The target was a DUF192 domain-containing protein from Chloroflexota, and the binder was a 69-residue minibinder with two helices. The site posed a mixed chemical problem. Greasy, partly aromatic side chains needed covering, while the charged groups and exposed loop backbone around them needed polar partners. Everything said here about binding is a structure prediction model's reasonable guess; none of it was measured.

Target sequence: MHIYNRTRQTTLATAARRAQSYKTRLLGLMFQNHLPEGEALLLEPESSIHTFFMRFPIDVLYLDKSYSVLRADPAMPPNRIGPLVTRGCHAVLELPPGTIAATQTEVGDQLSLVSEA

Starting binder sequence: MPTPAEQRAIRKALMFAGMAVENLEEKIADPDNGATPEDILRRTAKLGTRLPLFVDYLMEKVAEEDANQ

Structure prediction before any mutation:
């Protein structure tokens, strides 16, 4: 799955995975050594996250149902929770650290998800 | 009498619960958290959903380690 920032005309991911079950959303990237550039994990439906037992920081985007960016948390450290609440959040996108800066992604940007390359 | 695999699983379950409580308390104490009491209660209730799922995962890993012995 590809994920694009339509507002900035940049590419967030070329090999994103979707996590939809309670188990896969809980586990996420736990115990992994890294998240390679171009990869991402989209947690949907989801409104909040944790980084418990992660071994590396991640960039986090909080998305509404239209995949507009409600909040951006760059370099979120391991063993933390995200915000207590993000109003309107429907999905959470976990990215390699530095991806938000590299794609110039900001709050209010419109993303698009494309299942075929 | 727990095996080493079981001991590691117990420690991880306790660490998960402890980190969740500690992080929630820190976020609640932040005056800029933006949460209502209802938001806080609902966010706290996610521990009751996530911890059992994590325990299930840990029990699966113990069983896998025992099967590989």

On the target, F52, F53, I81 and L84 formed the greasy part, with E46, R80 and R87 among the charges nearby. The starting binder laid helix 1 along F52, F53 and I81, and helix 2 along the loop from E46 to H50. This design was the first parent.

## Step 1: M19Y and N23Y

Both mutations sat in helix 1. M19 rested on the target's F52, F53 and N79. N23 hydrogen-bonded to R80 and to the backbone of N79 and I81. The double mutant was expected to be a far weaker binder, so the parent stayed. The model could not place it dependably, leaving no new contacts to read. Tyrosine is much bulkier than asparagine and probably could not replace N23's compact set of hydrogen bonds.

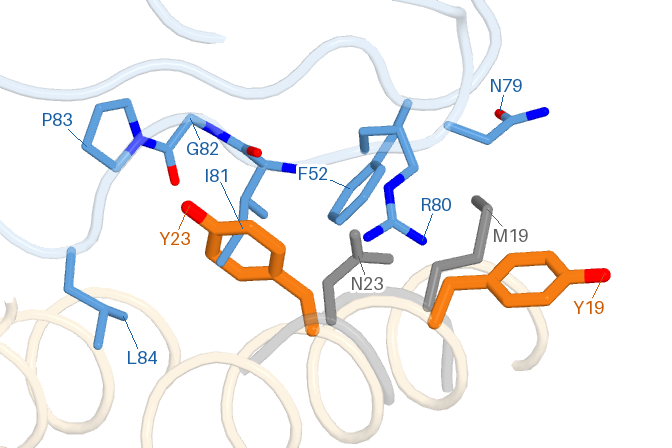
M19Y and N23Y laid onto the earlier design's pose, near target residues F52, N79, R80 and I81, with old side chains gray, new ones orange and the target's blue. The close-ups each come from a single predicted structure, whose polar contacts are dashed; the text follows the consensus of the predictions, so the two can differ.

## Step 2: L24F, R43N and Y57V

In the parent, L24 covered the target's I81, and Y57 lay against L27 and F31. R43 touched S48 and L84 and hydrogen-bonded to the backbone of I49. The triple mutant scored far below the parent and was dropped. Its pose was too uncertain to interpret. One plausible factor is size: asparagine is much shorter than arginine, and valine much smaller than tyrosine.

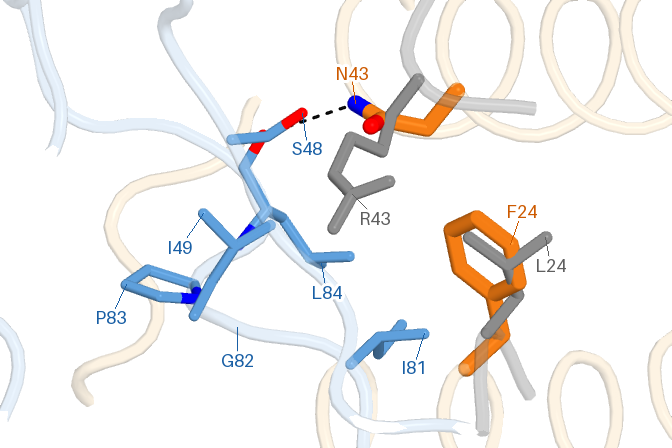
R43N and L24F near target residues S48, I49, I81 and L84.

## Step 3: R43Q and L53W

R43 was mutated again, this time with L53, a helix 2 residue that touched the target's Y22. Together the mutations were predicted to diminish binding, though less drastically than in the steps before, and the parent was kept. Q43 hydrogen-bonded to S48 and still touched L84, but the bond to the backbone of I49 was gone. W53 stayed on Y22. The lost backbone bond may explain the drop, although L53W cannot be cleared of blame.

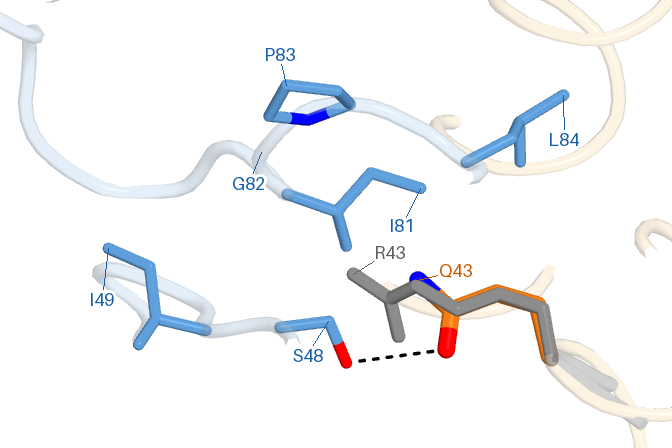
R43Q near target residues S48, I49 and L84.

## Step 4: K27I and A35L

K27, in helix 1, lay over the target's I81 and L84, and A35, in the loop between the helices, touched L84. The pair was expected to hurt binding badly, and neither mutation was carried forward. No trustworthy pose emerged. Both new side chains are greasy and branched, so perhaps they fitted poorly around L84, but the prediction cannot show this.

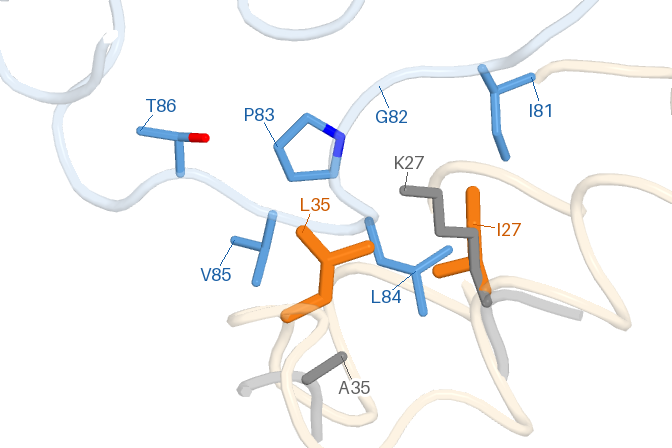
K27I and A35L laid onto the earlier design's pose, near target residues I81, L84 and V85.

## Step 5: P52D and K61E

Both positions were in helix 2, and neither P52 nor K61 had a steady contact with the target. The double mutant was predicted to boost binding and became the new parent, carrying D52 and E61 forward. The new side chains did not touch the target either. Elsewhere, F16 now reached H50 and L47 reached I81, while R50 lost its hydrogen bond to S48. Proline suits the middle of a helix poorly, so P52D may have steadied helix 2; the contacts alone do not settle it.

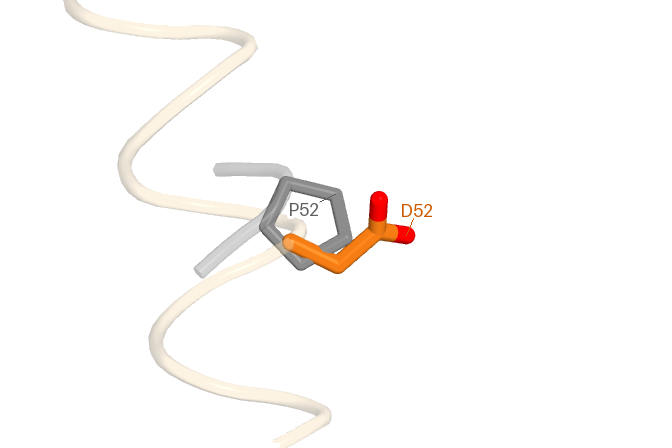
P52D in helix 2, with no target residue close enough to be drawn.

## Step 6: I28L, R43V and E60Y

I28 only grazed the target's L84, R43 held the backbone of I49, and E60 formed a salt bridge with K23. With all three mutated, the design scored far below the parent, which remained in place. V43 kept only L84, while L28 and Y60 had no steady contact. Valine cannot hydrogen-bond through its side chain and tyrosine lacks glutamate's negative charge, so lost polar partners probably contributed.

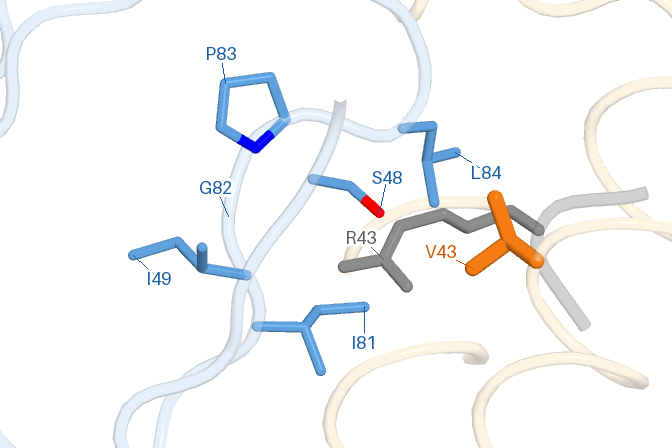
R43V near target residues S48, I49 and L84.

## Step 7: M15F and E26A

M15 rested on the target's F53, and E26 paired with R80 in a salt bridge. A much weaker binder was expected from this pair, and the parent held. F15 covered F53 and also reached N79, whereas A26 touched nothing steadily. Alanine has no charge to offer R80, a likely cost that the extra aromatic contact did not offset.

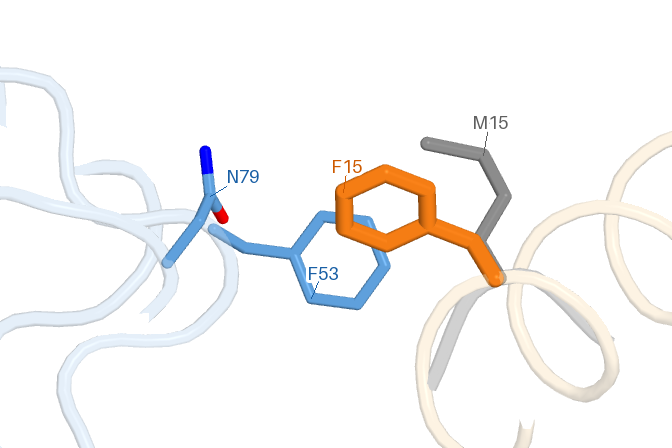
M15F near target residues F53 and N79.

## Step 8: I28V and N68R

I28 lay at the fringe of the target's L84, and N68, near the end of helix 2, touched nothing steadily. The double mutant scored level with the parent, which was retained. V28 stayed at the same fringe and R68 remained free of the target. With so little contact at either position, a small effect is unsurprising.

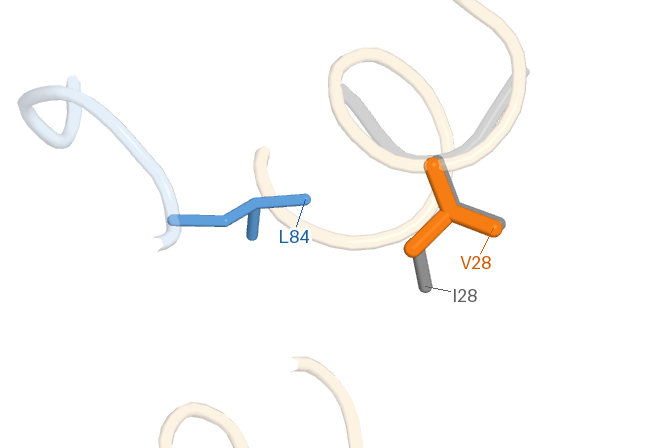
I28V near target residue L84.

## Step 9: M15F, L24F and R50K

M15 touched F53, L24 touched I81, and R50 formed a salt bridge with E46, all on the target. This trio was predicted to diminish binding severely and was set aside. Yet F15 touched F53 and N79, F24 covered I81 and L84, and K50 kept the salt bridge while bonding to the backbone of S48. Meanwhile the binder's K46 lost its own salt bridge with E46. Possibly the larger aromatic rings disturbed the fit, but the three mutations cannot be separated.

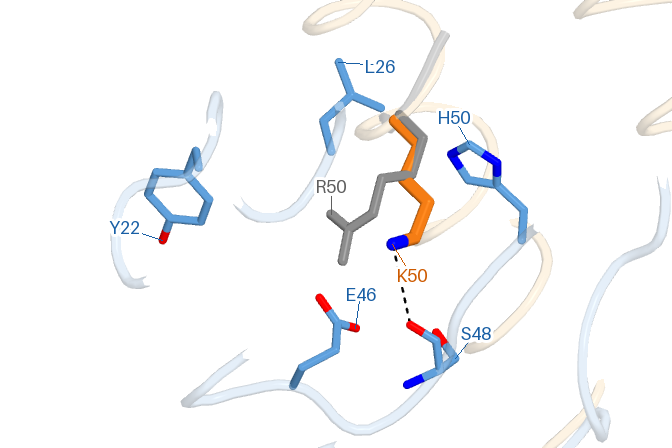
R50K near target residues L26, E46, S48 and H50.

## Step 10: K27I, T36E and D39E

K27 lay over the target's I81 and L84, T36 sat at the edge of R87, and D39 touched V85 and formed a salt bridge with R87. The combination was expected to hurt binding a great deal, leaving the parent unchanged. The model gave no reliable placement, so the fate of these contacts is unknown. K27I did remove a charge and came with a large drop for the second time, again in company.

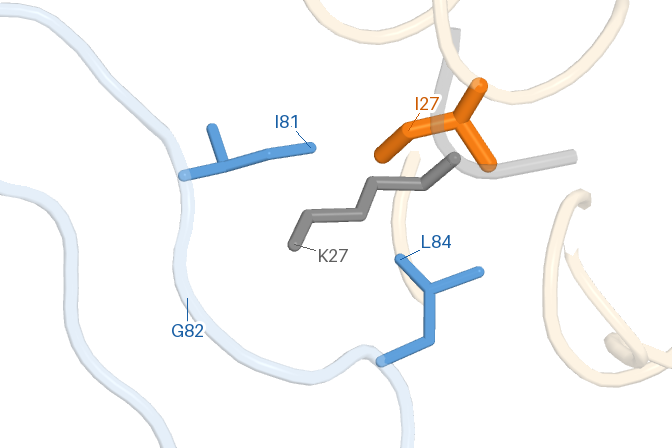
K27I near target residues I81, G82 and L84.

## Step 11: M15E and D66E

M15 covered the target's F53, and D66 had no steady contact. Swapping both made no real difference to the predicted binding, and the parent was kept. E15 still lay against F53, E66 stayed clear of the target, and the backbone of the binder's G34 gained a hydrogen bond to R87. Glutamate is long enough to cover part of F53, which may be why this position tolerated the change.

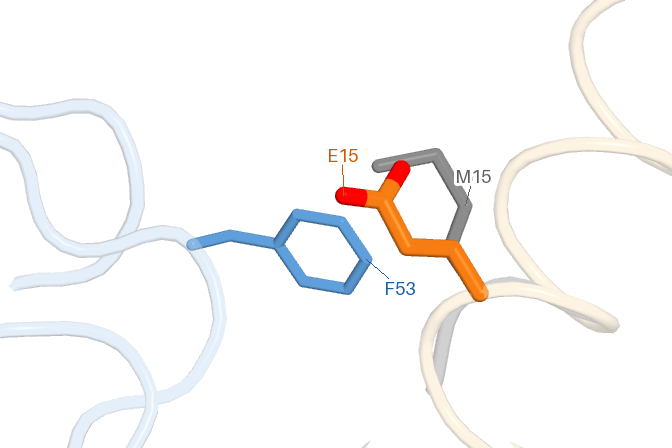
M15E near target residue F53.

## Step 12: E26D, R43K and K46R

E26 formed a salt bridge with the target's R80, R43 held the backbone of I49, and K46 joined a salt bridge to E46 with hydrogen bonds to S47 and S48. The triple mutant was expected to be a weaker binder, though not drastically so, and was not adopted. K43 bonded to S48 and the backbone of P83 instead of I49, D26 hardly reached R80, and R46 lost its polar bonds. Keeping the charges was evidently not enough; side-chain length and shape probably mattered too.

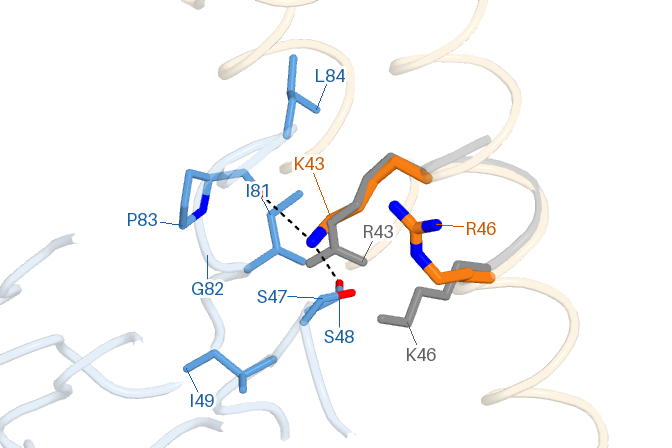
R43K and K46R near target residues S47, S48, I49, P83 and L84.

## Step 13: L24R, A35L and F54L

L24 covered the target's I81, A35 touched L84, and F54 lay among M30, F31 and F53. Changing all three was predicted to diminish binding heavily, and the parent survived. No dependable pose was available. L24R put a charge where a greasy side chain had met I81, and that mismatch is one likely cause.

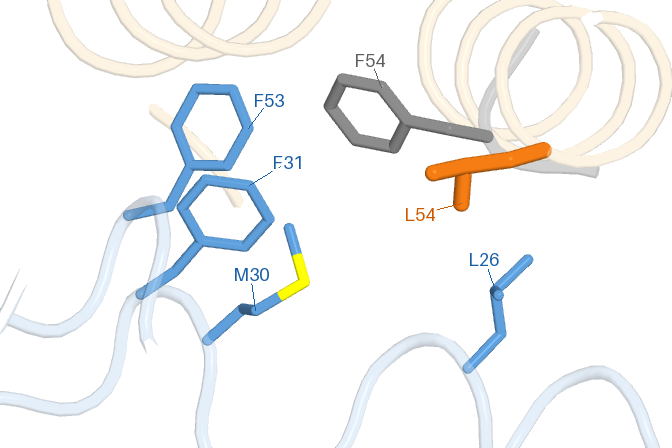
F54L near target residues L26, M30, F31 and F53.

## Step 14: G18D, I28V and T49R

G18 and T49 had no steady contact with the target, and I28 only skirted L84. This triple mutant was expected to be a stronger binder, so D18, V28 and R49 joined D52 and E61 in the new parent. D18 and R49 still touched nothing steadily, and V28 stayed at the edge of L84. Contacts do not explain the gain. Glycine loosens helices, so G18D may have firmed helix 1, but no step tested it alone.

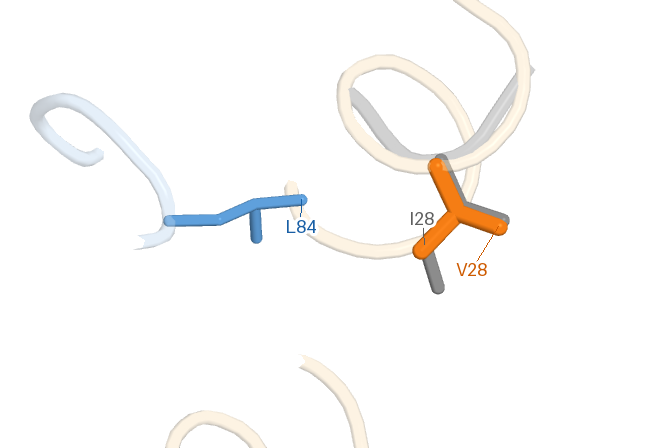
I28V near target residue L84.

## Step 15: F16M and R43E

F16 lay against the target's H50, F52 and F53, while R43 touched S48 and L84 and held the backbone of I49. The pair scored far below the parent and was rejected. M16 kept F52 and F53 but not H50. E43 bonded to S48 and touched L84, without the link to I49. Losing an aromatic ring and a backbone bond together offers a reasonable, unseparated explanation.

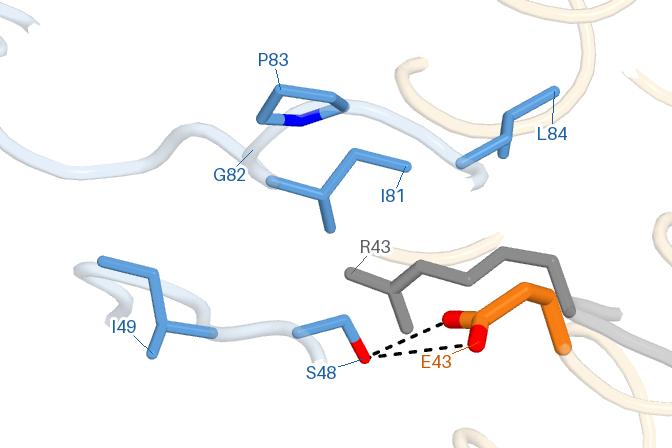
R43E near target residues S48, I49 and L84.

## Step 16: A35R and R43I

A35 touched the target's L84, and R43 again supplied the bond to the backbone of I49. Binding was expected to suffer greatly, so the parent stood. R35 and I43 both touched L84, but isoleucine's side chain cannot hydrogen-bond, and D39 lost its salt bridge with R87. The missing polar links probably outweighed the greasy contact that remained.

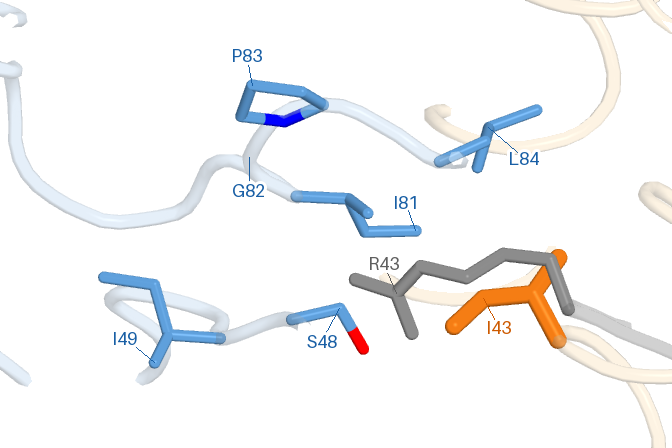
R43I near target residues S48, I49 and L84.

## Step 17: K27R and A35P

K27 covered the target's I81 and L84, and A35 touched L84. The double mutant was predicted to be a much weaker binder and was discarded. R27 kept both contacts and even added hydrogen bonds to the backbone of I81 and G82, while P35 stayed on L84. However, L24 lost I81 and N33 lost L84. Proline's rigidity may have shifted the loop, though the contacts do not prove it.

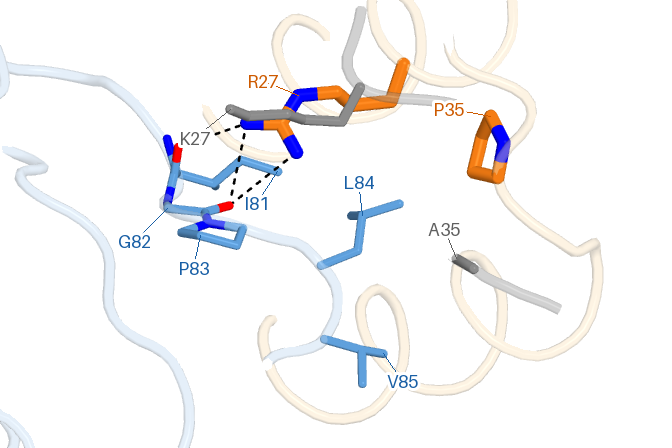
K27R and A35P near target residues I81, G82, L84 and V85.

## What this target wants from a binder

The parent from step 14 finished as the best design, differing from the start by G18D, I28V, T49R, P52D and K61E. It was predicted to bind better than the starting design.

Final binder sequence: MPTPAEQRAIRKALMFADMAVENLEEKVADPDNGATPEDILRRTAKLGRRLDLFVDYLMEEVAEEDANQ

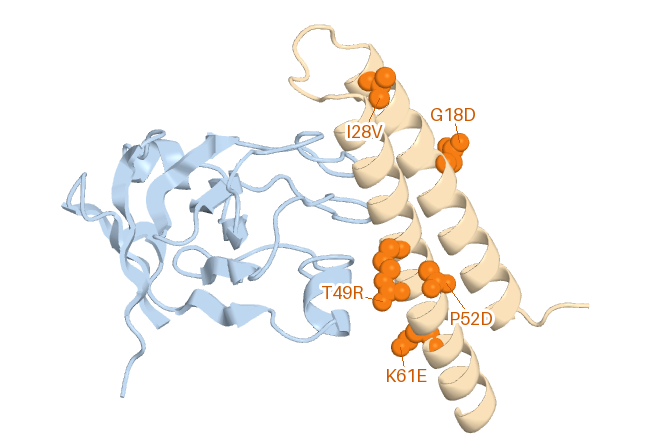
The whole final complex, with the target pale blue, the binder pale orange and the side chains that differ from the start shown as orange spheres.

The predictions favor a greasy helix 1 face against the target's F52, F53 and I81, with F16, M19 and L24 kept. Position 15 looks more forgiving: glutamate was tolerated there, while phenylalanine appeared only in combinations that fared badly. Around this face, the predictions favor polar side chains matched to their partners: N23 for R80 and the nearby backbone, E26 for R80, D39 for R87, K46 for E46, and E60 for K23.

R43 gives the most repeated lesson. Asparagine, glutamine, valine, lysine, glutamate and isoleucine all came with a predicted loss, and wherever a pose could be read, the bond to the backbone of I49 had gone. Arginine is the safer choice, though no replacement was tested alone. Near L84, the predictions favor keeping K27 and the small A35. Every change at either position accompanied a large drop, even when contacts were kept or added, so more contacts need not mean a better binder.

Both predicted gains came from sets of mutations made mostly away from the interface. Replacing proline or glycine within a helix is therefore worth considering, with the credit still shared. I28V alone is an unlikely source of the second gain, since it made no clear difference beside N68R. One possible weakness remains: the binder's R50 pairs with E46 but lies close to the target's R25, a like charge.